User: The site on this Bacillaceae Group-specific protein mixes exposed strand backbone, aromatic side chains and a few charges. How can a nanobody satisfy the polar groups while covering the greasy ones? Here are the sequences, both numbered sequentially rather than by an antibody scheme.

Target: MKKFTQLALTGAIVLGGLGMGAVADLPMVPGGQIQKAAAASAYGVSVNTTKANWTNSEGVHVMFKNDNSYEVKLVGQLQYLENGSWVNKGQSYEPYALPKEYFGYSLNPIGTDGTYRYRTAVYKVDSRAETFQGYVYTSNFYVK

Starting nanobody: EVQLVESGGGLVQAGGSLRLSCVASGITISNDNMAWYRQPPGNERDWVATIFLDITEYADSVKGRFTVSRDNAKNTLYLQMNSLEPEDTATYYCWDYQAKIWGQGTLVTVSS

Structure prediction before any mutation:
Amino acid sequence: MKKFTQLALTGAIVLGGLGMGAVADLPMVPGGQIQKAAAASAYGVSVNTTKANWTNSEGVHVMFKNDNSYEVKLVGQLQYLENGSWVNKGQSYEPYALPKEYFGYSLNPIGTDGTYRYRTAVYKVDSRAETFQGYVYTSNFYVK
Amino acid sequence: EVQLVESGGGLVQAGGSLRLSCVASGITISNDNMAWYRQPPGNERDWVATIFLDITEYADSVKGRFTVSRDNAKNTLYLQMNSLEPEDTATYYCWDYQAKIWGQGTLVTVSS
Repeated sequence: MKKFTQLALTGAIVLGGLGMGAVADLPMVPGGQIQKAAAASAYGVSVNTTKANWTNSEGVHVMFKNDNSYEVKLVGQLQYLENGSWVNKGQSYEPYALPKEYFGYSLNPIGTDGTYRYRTAVYKVDSRAETFQGYVYTSNFYVK
Repeated sequence: EVQLVESGGGLVQAGGSLRLSCVASGITISNDNMAWYRQPPGNERDWVATIFLDITEYADSVKGRFTVSRDNAKNTLYLQMNSLEPEDTATYYCWDYQAKIWGQGTLVTVSS
């Protein structure tokens, strides 16, 4: 998203609900469960990596689609699976996406082997505020 | 200094074609995530097309008529616009998501 549209902040951001959006978690292989960008899709936003397997020296490519008729702010956080729990690893990125926009973003090379996901906090943007809607997650991806 | 410079705009009749260019200097764009946007007169910018590696995506209003491409040897992003309609009238901008820079824009006017 373009920086000049990021100045739409007008008020306090209200975090609603617990971080588990109704559906945003389970891209799965065909024949089993949901294997789709829609499992990585909630609040009108889809997110996924361009492939599941990455080397530790390449940047990870994440694709976003804003299917809403309104602008969103997307706050991304790389997470690493450590001992059964997800922990934050790396910095957040805060792009904006126009209605219907589809774009990609390259993370820096991760450098550490493991299982990862990219969590995205979705905010609806209007003239008054950026209002938290919930989280969407990529499918798990693997670095080695 | 990093720059993106759009060119190729102009006046064209409906049904016609134009090819826009976005020449990059100070950076190499060959693997960058880049987009074309447009701003119709008196309106906000709209997303038109994205190119990332070998992935291309288009706004529904231009799908099938517009093609985004890249020539790495010329460090140039292109937008081929066919079957132009008056609704395509706008200033067209290129954007590099990695460098976070805009071009200055090139005006396309489509007459009926």

Advisor: All structures and binding effects here are computed, and none is measured. In the starting model, the nanobody's Asn33 and Thr50 hydrogen-bond to the backbone of target Gly104 and Tyr102, while its Tyr37 and Tyr97 bond to target Glu101. Its Phe52 covers target His61, Met63 and Gly104. Each design is compared with its parent, the best design so far.

User: What does K100A in CDR3 do?

Advisor: It is expected to enhance affinity, so it is carried forward. Neither the nanobody's Lys100 nor the alanine replacing it makes steady contact with the target. The pose shifts, but the contacts do not explain the gain.

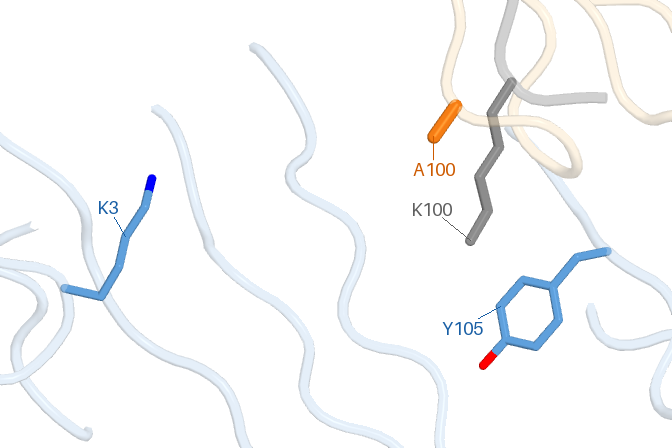
K100A is shown near target Lys3 and Tyr105, with the old side chain gray, the new one orange and target residues blue. Throughout, dashed lines are the polar contacts of just the one model drawn; a bond that most other predictions lack is treated as absent in the text.

User: How about L53Y and I55R in CDR2, with Y97D in CDR3?

Advisor: This design is predicted to bind much worse, and the parent stays. In the parent, Leu53 rests on target His61, Ile55 grazes target Thr50 and Met63, and Tyr97 bonds to target Glu101 while lying against Phe103. The variant has no reliable pose, so its contacts are unknown, and the three mutations cannot be judged separately here.

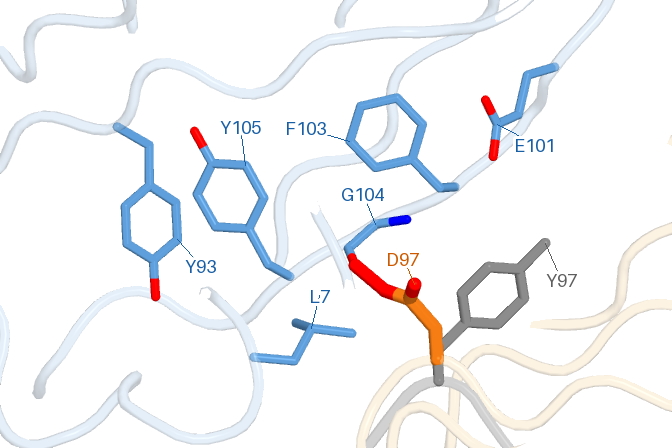
Y97D is shown with target Tyr93, Glu101 and Phe103.

User: What happens with F52T in CDR2?

Advisor: The mutation is expected to reduce affinity sharply and is dropped. Phe52 spans target His61, Met63 and Gly104, whereas the threonine variant cannot be placed with confidence. A short, partly polar side chain probably cannot cover the surface that the flat ring does.

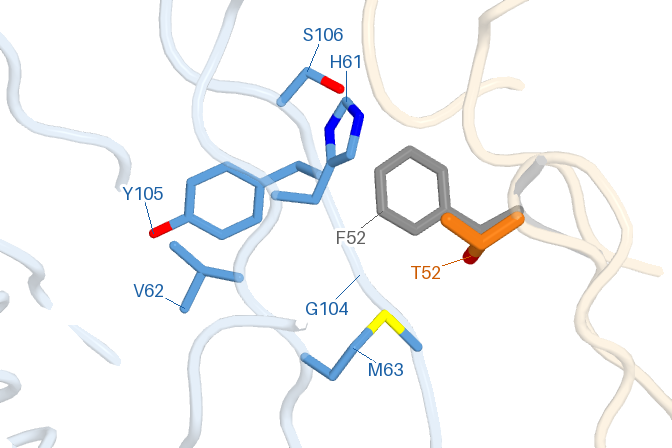
F52T is overlaid on the parent's pose beside target His61, Met63 and Gly104.

User: And N33V in CDR1?

Advisor: It is predicted to diminish binding greatly, so Asn33 stays. The asparagine sits against target Gly104 and hydrogen-bonds to its backbone. No dependable pose emerges with valine, whose side chain cannot form that bond and might leave a backbone group buried without a partner.

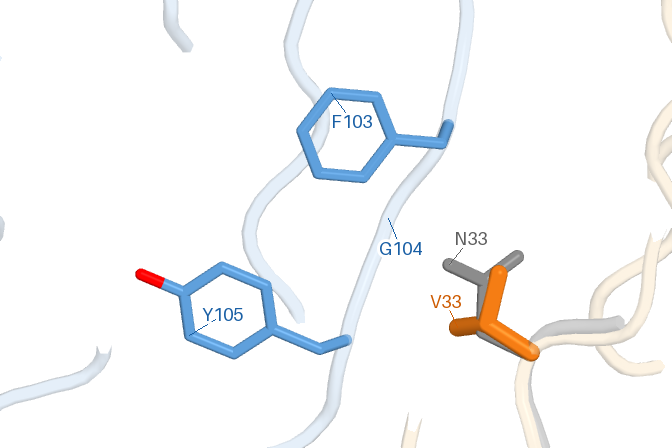
N33V is overlaid on the parent's pose near target Phe103, Gly104 and Tyr105.

User: What about T50A in CDR2?

Advisor: The alanine design is predicted to bind far worse and is set aside. Thr50 touches target Tyr102 and bonds to its backbone. The variant's placement is uncertain, but losing the hydroxyl that can make this bond is a plausible cause.

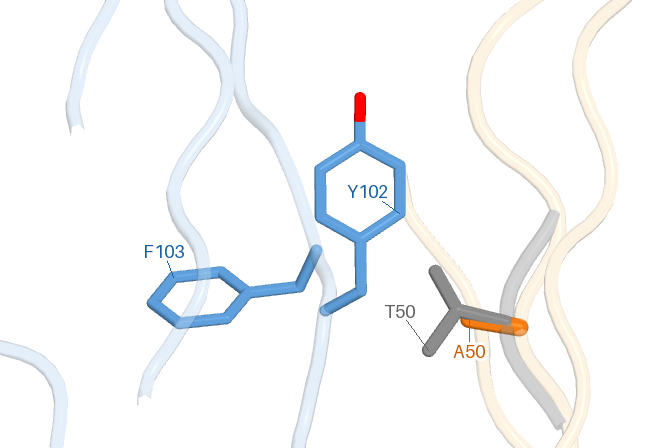
T50A is overlaid on the parent's pose beside target Tyr102 and Phe103.

User: How does N33S in CDR1 fare?

Advisor: It is predicted to boost binding substantially, and this design becomes the parent. Like asparagine, serine lies against target Gly104 and bonds to its backbone. The nanobody's Gln98 also gains contact with target Ser106. The shorter side chain may let the surfaces settle closer while preserving the bond.

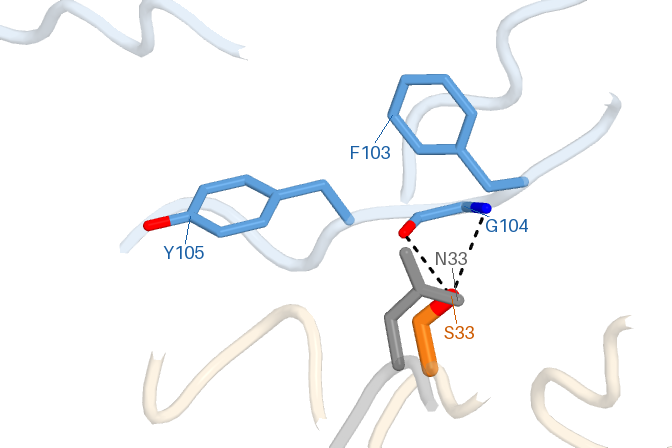
N33S is shown with target Phe103, Gly104 and Tyr105.

User: What if F52L, L53P and E57D are combined in CDR2?

Advisor: Together they are expected to reduce affinity severely, and none is kept. The parent's Phe52 covers target His61, Met63, Gly104 and Tyr105, its Leu53 meets His61, and its Glu57 leans on Tyr102. The variant yields no trustworthy pose. Removing the ring, constraining the loop with proline and shortening the acid could each contribute.

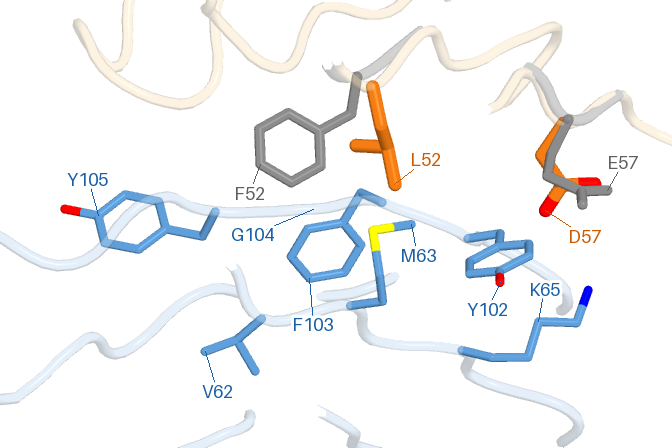
F52L and E57D are overlaid on the parent's pose near target Met63, Tyr102 and Gly104.

User: And S33G, F52W and Y97N, one in each CDR?

Advisor: This combination is predicted to bind much worse, leaving the parent in place. Gly33 loses serine's hold on target Gly104. Trp52 keeps target His61 and Met63 but not Gly104 or Tyr105, while Asn97 retains tyrosine's contacts with target Glu101 and Phe103.

The pose also moves. The nanobody's Trp95 gains a bond to target Glu101 and its Trp102 reaches target Leu98, but Tyr37 loses its bond to Glu101, Trp47 leaves that residue, and Thr50 leaves target Phe103. No single mutation can be blamed.

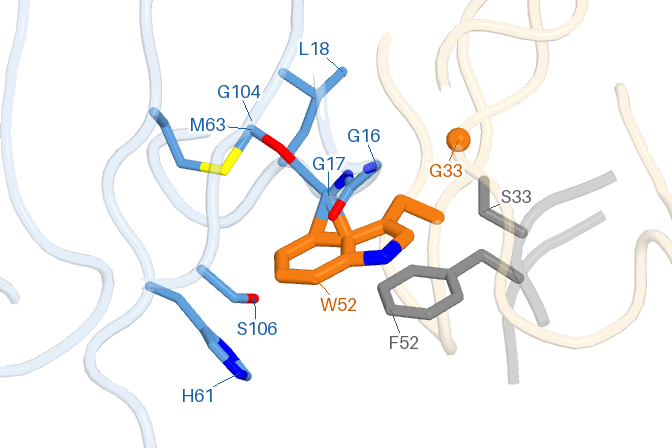
F52W and S33G are shown with target His61, Met63 and Gly104.

User: What do T50W, L53G and I55K do in CDR2?

Advisor: They are predicted to diminish binding strongly and are discarded. In the parent, Thr50 bonds to the target's Tyr102 backbone and touches Tyr102 and Phe103, while Leu53 and Ile55 cover target His61 and Met63. With no convincing pose for the variant, crowding at position 50 and lost hydrophobic cover are only possibilities.

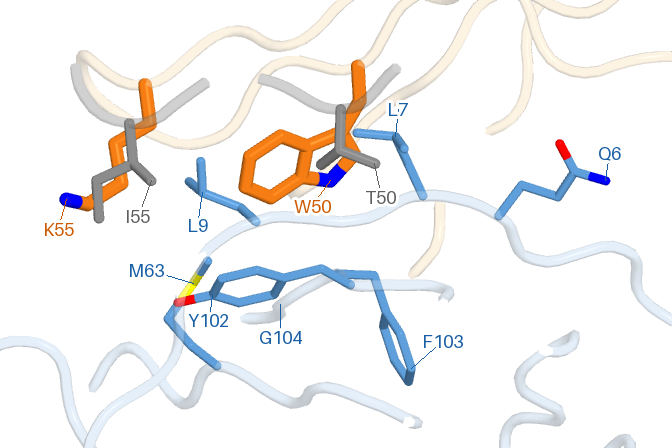
T50W and I55K are shown with target Met63, Tyr102 and Phe103.

User: What is the effect of S33A?

Advisor: A large reduction in affinity is expected, so serine stays. Alanine still touches target Gly104 but makes no hydrogen bond to it. Since the two side chains differ only by a hydroxyl, smallness alone seems insufficient. That bond would also explain why asparagine outperforms valine here.

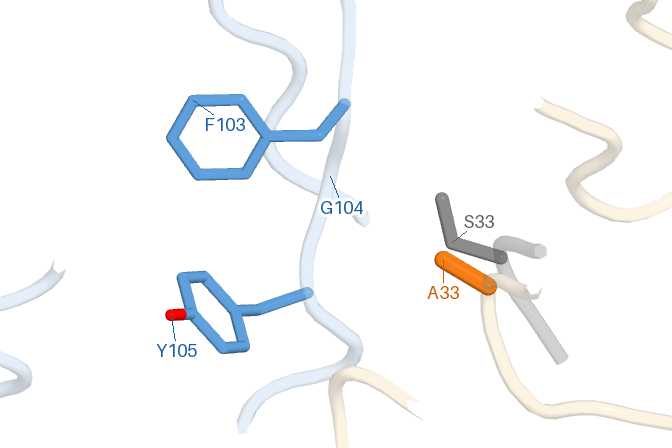
S33A is shown with target Phe103, Gly104 and Tyr105.

User: How about W95R, at the base of CDR3?

Advisor: The design is predicted to bind far worse and is not retained. Trp95 lies against target Phe4, whereas arginine only brushes target Tyr96 in an altered pose. The nanobody's Arg45 and Trp102 lose Phe4 too, suggesting that swapping the ring for a charge disrupts this whole cluster.

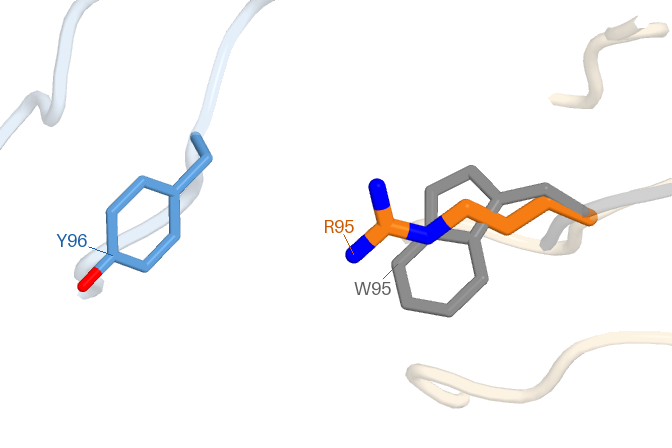
W95R is shown near target Tyr96, with the parent overlaid on the new pose.

User: What comes of T50S, E57K and W95F together?

Advisor: They are expected to enhance affinity, and all three enter the parent. Ser50 keeps the bond to the target's Tyr102 backbone and the contact with Phe103, though it no longer nestles against Tyr102. Lys57 leans on target Tyr102 as glutamate did, perhaps because both offer a hydrocarbon stem. Phe95 meets target Gln6 instead of Phe4, and as the pose adjusts, Phe52 reaches target Ser106. The credit belongs to the set.

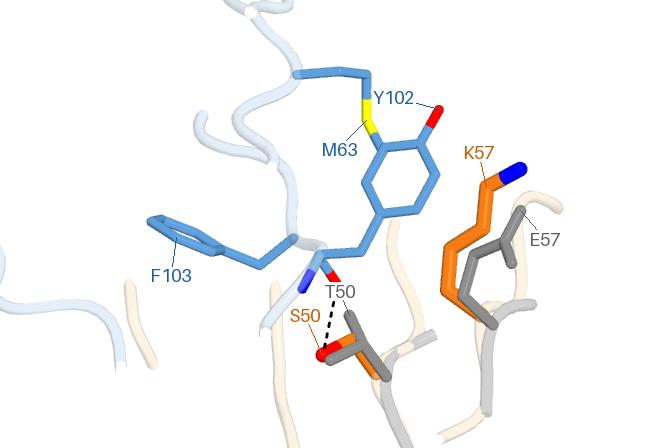
T50S and E57K are shown with target Met63, Tyr102 and Phe103.

User: And S50W with Y97N and Q98W?

Advisor: This set is predicted to diminish binding markedly, so the parent stands. Trp50 still bonds to the target's Tyr102 backbone and touches Phe103, adding contact with Met63 and Tyr102. Asn97 keeps target Glu101 and Phe103. Trp98 keeps target Tyr105 and adds Leu9 and Phe103, but gives up glutamine's contact and backbone bond with Ser106.

In the shifted pose, the nanobody's Tyr37 loses both target Leu98 and Glu101. The bulky rings may gain local contact at the expense of the wider fit, although their effects are not isolated.

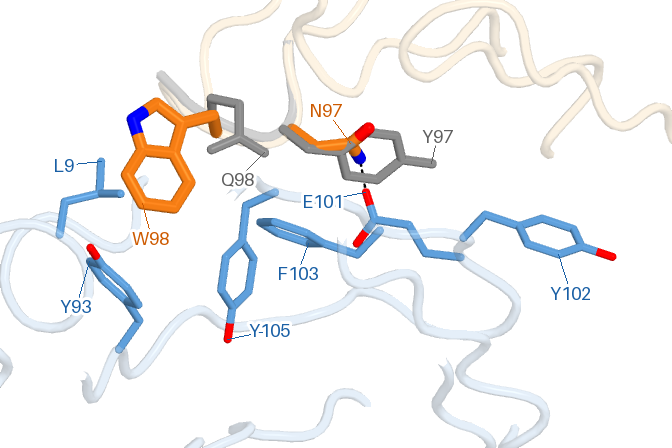
Q98W and Y97N are shown near target Leu9, Glu101, Phe103 and Tyr105, with the parent overlaid on the new pose.

User: What does Y97D do by itself?

Advisor: It is expected to reduce affinity greatly and is dropped. Tyr97 bonds to target Glu101 and rests on Phe103, while the aspartate variant has no well-defined pose. Aspartate removes the ring and would put a negative charge near Glu101. It may therefore have hurt the earlier design containing it as well.

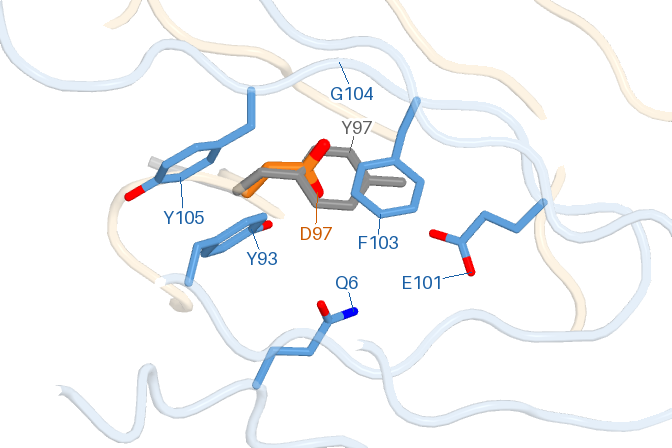
Y97D is overlaid on the parent's pose near target Tyr93, Glu101 and Phe103.

User: What about L53M in CDR2?

Advisor: Predicted binding is essentially unchanged, and the parent keeps leucine. Both side chains rest on target His61, which suggests that either medium-sized hydrophobic residue can serve.

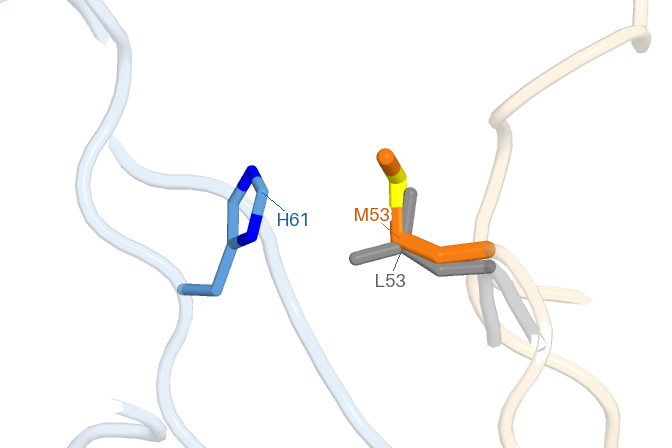
L53M is shown beside target His61.

User: Which design is best overall, and what does this target want from a binder?

Advisor: The best carries N33S, T50S, E57K, W95F and K100A. It has a confidently modelled interface and is predicted to bind far better than the starting nanobody.

Its sequence is: EVQLVESGGGLVQAGGSLRLSCVASGITISNDSMAWYRQPPGNERDWVASIFLDITKYADSVKGRFTVSRDNAKNTLYLQMNSLEPEDTATYYCFDYQAAIWGQGTLVTVSS

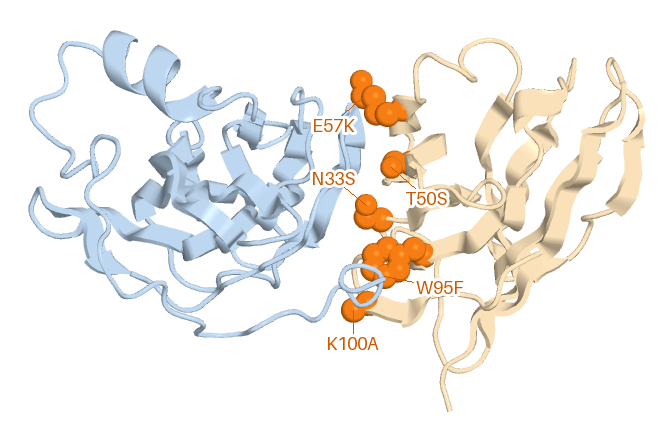
The final complex is shown with the target pale blue, the nanobody pale orange and the side chains that differ from the start as orange spheres.

The predictions favor small hydrogen-bonding side chains against the target's strand backbone: serine at nanobody position 33 for Gly104, and serine or threonine at 50 for Tyr102. They favor phenylalanine at 52 across target His61, Met63 and Gly104 to Ser106, tyrosine at 97 for target Glu101 and Phe103, and an aromatic residue at 95, near the target's N-terminal segment. Position 53 accepts leucine or methionine.

The best model also has the nanobody's Gln98 bonded to the target's Ser106 backbone, Tyr37 bonded to target Gln6 and Glu101, Trp47 across target Lys100 to Tyr102, and Arg45 and Trp102 around target Phe4, though none of these is varied alone.

The predictions argue against nonpolar replacements that erase the backbone bonds at 33 or 50, threonine at 52, arginine at 95 and aspartate at 97. Tryptophan at 50, 52 or 98 also looks unfavorable, with less certainty because it appears only alongside other mutations.